Sequence changes in an antibody Fv directed at a DUF4783 domain-containing protein

The target was a DUF4783 domain-containing protein from Bacteroidales: MKVFTKIFTVLSLFVSGVSGYAASDSYDVFVPIAKYLGQGDAEKLSAWFDDNLEITIMSTTNDSSKNQAKQILKAFFSKHTPRSFEISHTASRSNSKYALGFLNAGGEVFEVTIFVSDCGGTYKIQQLKIDRIR

The starting Fv, numbered sequentially along each chain, was: VH: EVQLVESGGGLVQPGGSLRLSCAASGFTISDYEMHWVRQAPGKGLEWVASISDDGSDTSYADSVKGRFTISADTSKNTAYLQMNSLRAEDTAVYYCARDTFVKGRRYPTSAFDYWGQGTLVTVSS VL: DIQMTQSPSSLSASVGDRVTITCRASQSIFYFLAWYQQKPGKAPKLLIYSASNLQSGVPSRFSGSRSGTDFTLTISSLQPEDFATYYCQQGIDYPFTFGQGTKVEIK

Here is the predicted structure of the unmutated complex.
């Protein structure tokens, strides 16, 4: 009984730390997205893109196809090699979810905003914004 | 023209109840998240409650949880705030406000772009 | 909860003055900040959303900027109609919170 309580409490704290915003599925969708951002894997990350999305890299905003956004992100990763990505906040509003995080890449730290919406039962990235910390 | 018109304010004794209405025109409330924000006399703004565009999710300030209920009737294009167990500190002008969050929007702007004129609630013995 | 601290609480200025109002968030809110203007007996009016974007119909003398968790509303040349109370608001998550307000008064 006490062992189960301790194990459950630790699991609950760990899950609560990841799912503090996930009375829904929000933490699940951002787990793979955060992984691929931290790895600099634009190919795998692009599987989460909607057919068209807004991508902003350091004040340059593009309404892009999935493929164009993937290429933009590949170019960014080649210049700023990711070392880690840490989510600082996640939230859900209506059928949308967003995550805010810090990307360590190429010796610089960037603010990343990831906005996903439910598109017929599947969450897809509608907006990805990467800016230097100012 | 987007308009929000609050009604239902008035004088009520502590422990009493009131129901506020927010009649919307120029847009469909089921496309937007709606909020109640209050302002005590001579004080700043305090967010009170929110209801999602489809009405399925609600959120409340800690100061009103368990006492206030936000709802919406899409057939009347109207949001409501049911206020129970009223206290003196609930005395305020109550505004309804539309969030800039809208279903299908690619870039959310987390701000309140339209507000009603407000309705005064006075809780006094 | 995210606390929003405005300064100053009030200021006096003359028509034509450049006015700046500062809002600091207690934690990172990225660009999720709005500015409102409120005149006595009226509802708040949205001026700036997403830290720096001007709401439609708002005069270009209003601008917003961000440095980390510090946000600034600037009125480049104060007009008679700009004497009001100004509020910042974080829009990152519930509970949404406002600064305490800055009253801009005629000198």

All structures and effects on binding were computed rather than measured.

With light-chain F30I, the model suggested that the binder might well bind far less avidly than the starting design, which served as the template. In CDR-L1, F30 had rested against target L100, G101, F102 and E111. The variant could not be placed reliably, so its contacts were unknown, but a smaller, branched side chain presumably could not cover this largely hydrophobic patch.

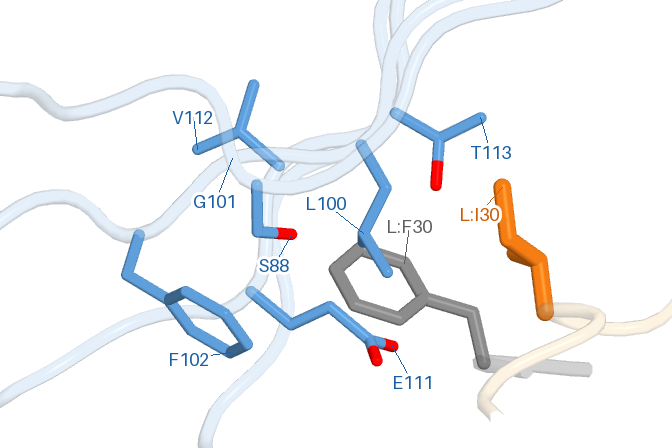
Light-chain F30I, with the old side chain gray, the new one orange, and target residues including L100, F102 and E111 blue. These views use one predicted model apiece and draw its polar contacts as dashes; the discussion ignores those that don't recur across predictions.

Heavy-chain E33T/light-chain Y94L was likely very detrimental to binding relative to the template. Both original residues had engaged target R93, the glutamate through a salt bridge and the tyrosine through packing. The pose shifted, leaving their replacements near target V3 and T5, which suggested that R93 had helped anchor the Fv.

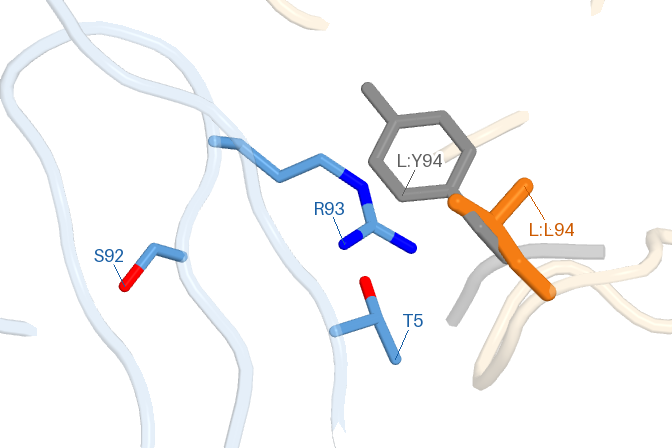
Light-chain Y94L with target T5, S92 and R93.

In our computational screen, heavy-chain F101R/Y107W was predicted to leave binding about the same, and it was not kept. In CDR-H3, R101 gave up the phenylalanine's packing on target R93 and F115, and the salt bridge from heavy-chain D99 to target R93 disappeared. W107, replacing a loosely engaged tyrosine, lay against target T113, Q127, L128 and K129. These gains and losses may have cancelled.

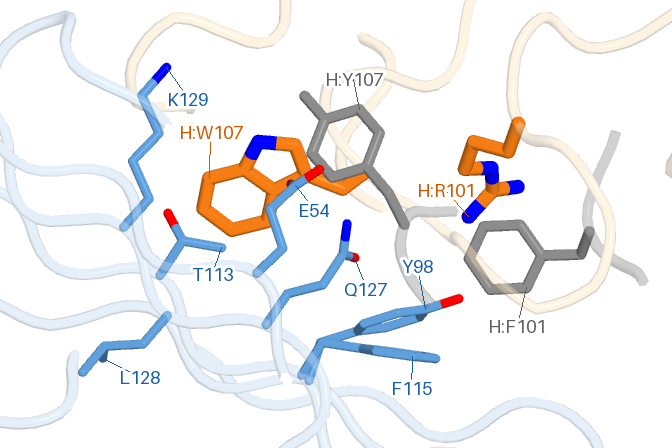
Heavy-chain F101R/Y107W with target T113, F115, Q127 and K129.

For heavy-chain P108D/light-chain D93S, the computed verdict was a loss. The proline's packing on target F115 vanished, as did the hydrogen bond from light-chain D93 to target H89. A carboxylate probably suited the aromatic surface poorly, although either change could have been responsible.

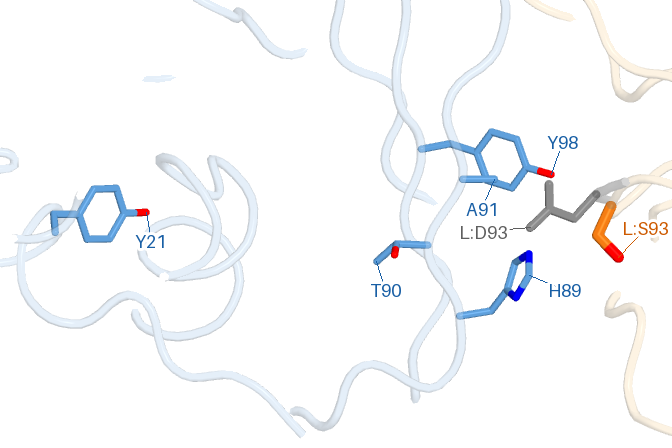
Light-chain D93S with target H89, T90 and A91.

With heavy-chain Y107N, the binder was expected to bind much as before, and the template stood. The tyrosine had only grazed target E54, Q127 and K129, so an asparagine with no lasting contact apparently sacrificed little.

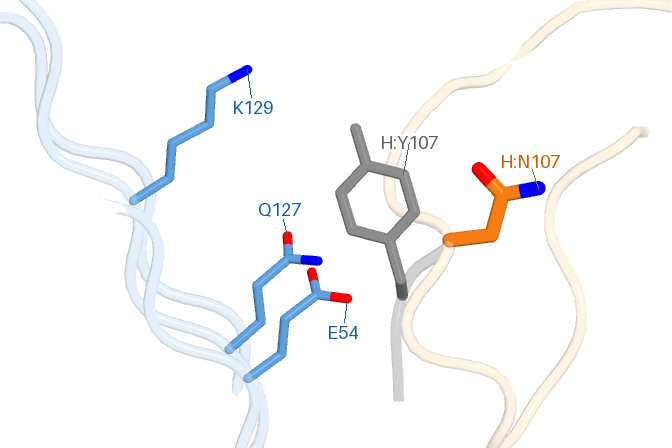
Heavy-chain Y107N with target E54, Q127 and K129.

Heavy-chain Y107F/light-chain I92V was predicted to benefit binding and became the template. Heavy-chain F107 settled against target Q127. In CDR-L3, V92 preserved the isoleucine's packing on target H89 and L100 and its backbone hydrogen bond to target Y98, while heavy-chain D53 lost its hydrogen bond to target S94. Closer ring packing was a plausible source of the gain, but neither change was tested alone.

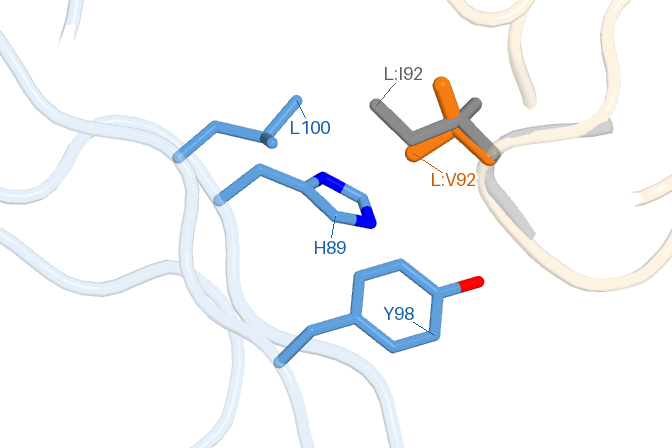
Light-chain I92V with target H89, Y98 and L100.

Heavy-chain P108F left binding essentially unchanged in the computational screen and was not retained. Like the proline, the phenylalanine contacted target F115, and it also reached target Q127. A small nonpolar residue seemed sufficient here.

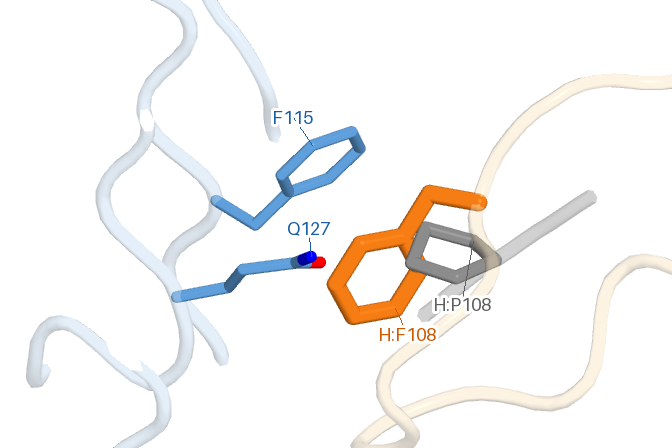
Heavy-chain P108F with target F115 and Q127.

Light-chain Y31D gave a predicted gain and was carried forward. This CDR-L1 tyrosine had leaned on target K129, whereas the aspartate formed a salt bridge with target R134. Light-chain R66, in the framework, also came close to that arginine, so the new negative charge may have both attracted the target and eased repulsion between the two.

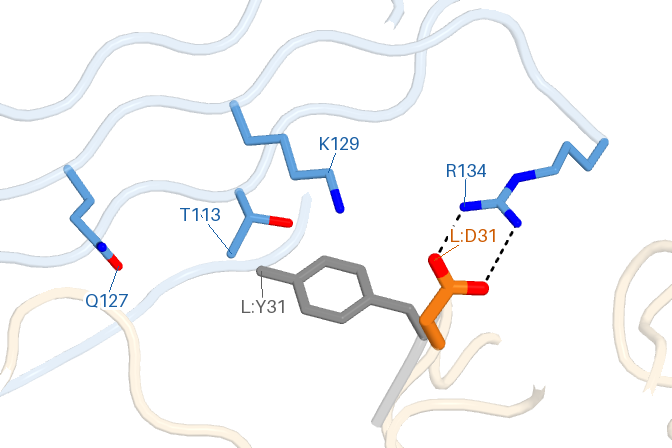
Light-chain Y31D with target T113, K129 and R134.

With light-chain G91L/V92L, the binder was expected to bind more avidly, and both changes entered the template. Position 91 remained marginal, brushing target R93 instead of Y98. L92 kept the valine's contacts and added packing on target Y98, while light-chain F32 and heavy-chain P108 gained packing on target F115 and Q127, respectively. The longer side chain at position 92 may have filled its site better, though its contribution was not isolated.

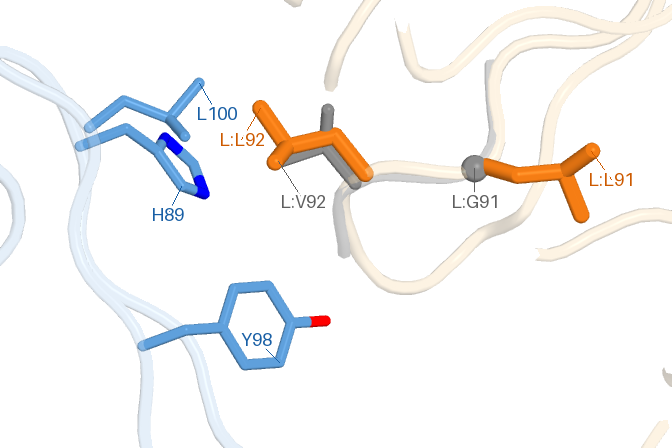
Light-chain G91L/V92L with target H89, Y98 and L100.

Relative to this template, heavy-chain D53W/light-chain L92H was modelled as strongly detrimental. In CDR-H2, D53 had scarcely reached target S94, whereas light-chain L92 had sat among target H89, Y98 and L100. No dependable pose emerged, so contacts could not show whether the bulky tryptophan or the more polar histidine was at fault.

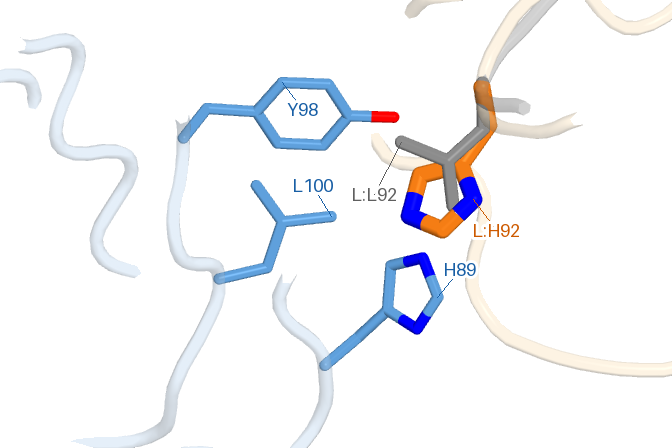
Light-chain L92H with target H89, Y98 and L100.

In the screen, light-chain Y94N was predicted to have little effect on binding and was not adopted. The asparagine abandoned the tyrosine's packing on target R93, but the backbone of light-chain L91 gained a hydrogen bond to that arginine, possibly compensating.

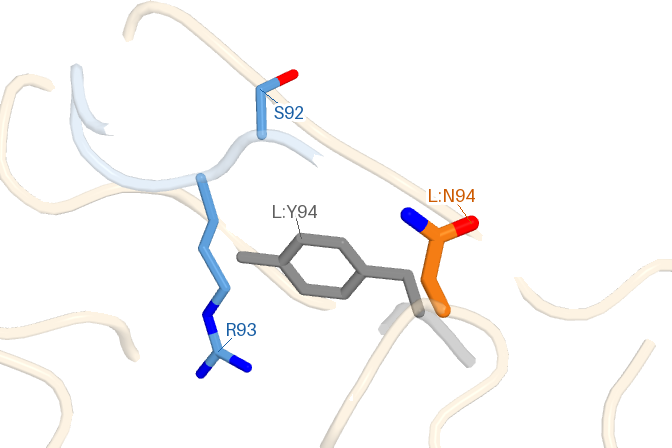
Light-chain Y94N with target S92 and R93.

Heavy-chain D57K/light-chain D31F returned a predicted loss. Heavy-chain position 57 stayed peripheral, near target S94 before and S92 afterward. Light-chain F31 forfeited the salt bridge to target R134 and only skimmed target T113 and K129, making the missing charge pair the more probable cause.

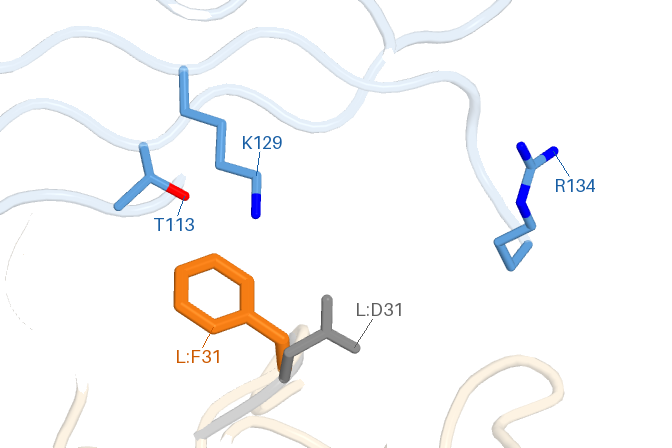
Light-chain D31F with target T113, K129 and R134.

With heavy-chain R105T/light-chain F30V, the binder was expected to bind far less avidly. The threonine lost the arginine's packing on target N52 and its backbone hydrogen bond to target Q127. Where light-chain F30 had spanned target L100, F102, E111 and V112, valine held only L100. This agreed with light-chain F30I in suggesting a need for the ring, although the heavy-chain change may have contributed.

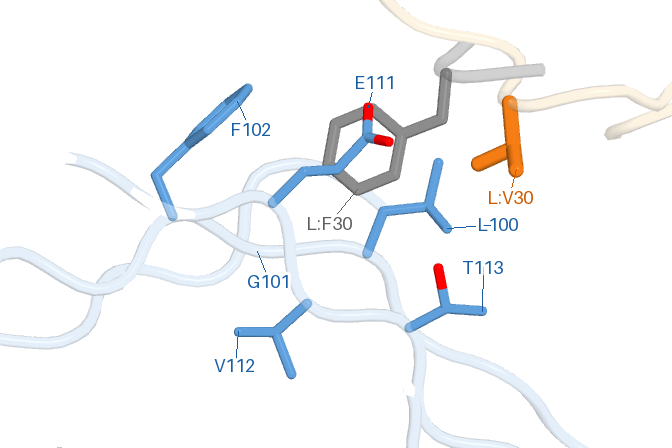
Light-chain F30V with target L100, F102, E111 and V112.

Light-chain Y94S was likely neutral for binding, and the template was left as it was. Like asparagine, serine made no persistent contact, and the light-chain L91 backbone again bonded to target R93. The tyrosine's packing on that arginine therefore appeared dispensable in this template.

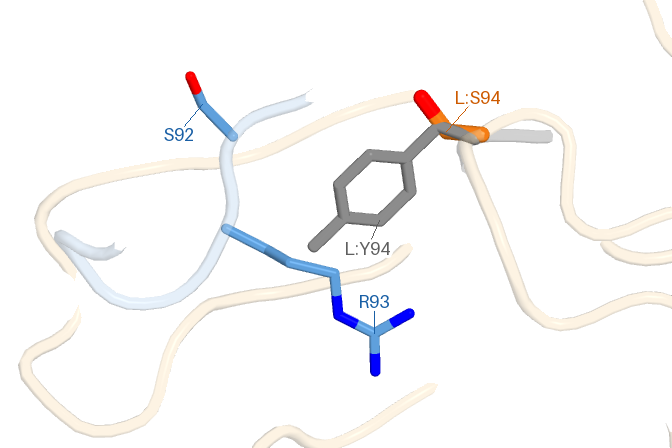
Light-chain Y94S with target S92 and R93.

In our screen, light-chain D31L/F96Y was predicted to weaken binding greatly. In CDR-L3, Y96 maintained the phenylalanine's packing on target R93 and added a hydrogen bond to it. Light-chain L31, however, lost the salt bridge to target R134, and CDR-H3 lost contacts with target E54, F115 and Q127. Removing the aspartate again accompanied a decline, but the effects of the two changes could not be separated.

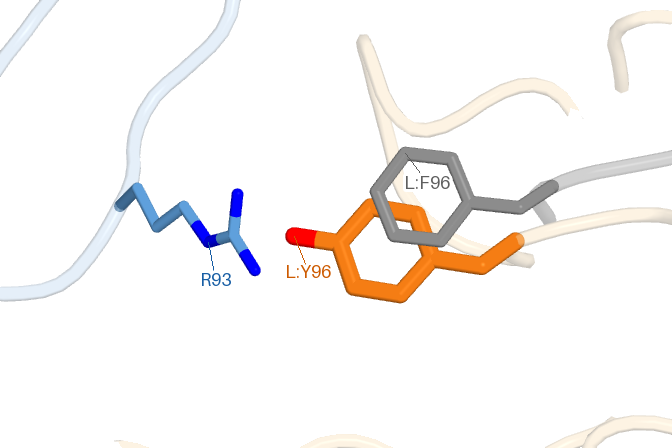
Light-chain F96Y with target R93.

The best design combined heavy-chain Y107F with light-chain Y31D/G91L/I92L. It had a confidently modelled interface and was predicted to bind far better than the starting Fv. Its sequence was: VH: EVQLVESGGGLVQPGGSLRLSCAASGFTISDYEMHWVRQAPGKGLEWVASISDDGSDTSYADSVKGRFTISADTSKNTAYLQMNSLRAEDTAVYYCARDTFVKGRRFPTSAFDYWGQGTLVTVSS VL: DIQMTQSPSSLSASVGDRVTITCRASQSIFDFLAWYQQKPGKAPKLLIYSASNLQSGVPSRFSGSRSGTDFTLTISSLQPEDFATYYCQQLLDYPFTFGQGTKVEIK

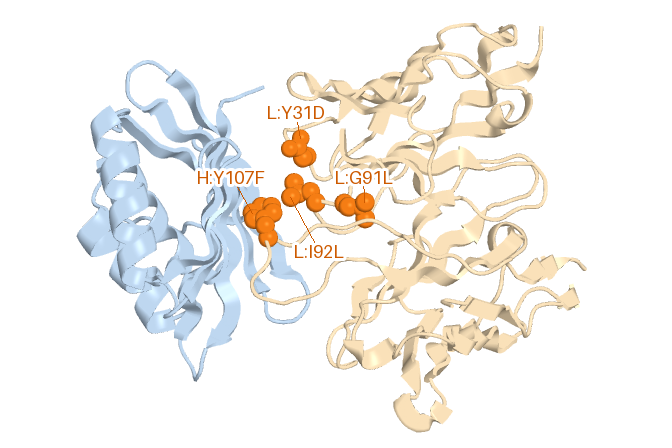
The final complex, with the target pale blue, the binder pale orange and the side chains that differ from the start as orange spheres.

Overall, the predictions favored nonpolar packing across the target's strands, supported by acidic partners for its arginines. On the light chain, this meant an aromatic ring at position 30 against target L100 and F102, aspartate at 31 for target R134, and leucine at 92, introduced together with leucine at 91, against target H89, Y98 and L100. On the heavy chain, the favored design kept E33 and D99 paired with target R93, and placed the nonpolar rings of F101, F107 and P108 around target F115, with CDR-H3 backbone hydrogen bonds to target E54 and Q127. Light-chain position 94 and heavy-chain position 107 tolerated smaller polar residues, and extra bulk at heavy-chain 108 brought no predicted benefit. The predictions argued against branched aliphatic residues at light-chain 30 and hydrophobic ones at 31. Less certainly, because the changes came in pairs, they also disfavored histidine at light-chain 92, aspartate at heavy-chain 108 and removal of the charge at heavy-chain 33.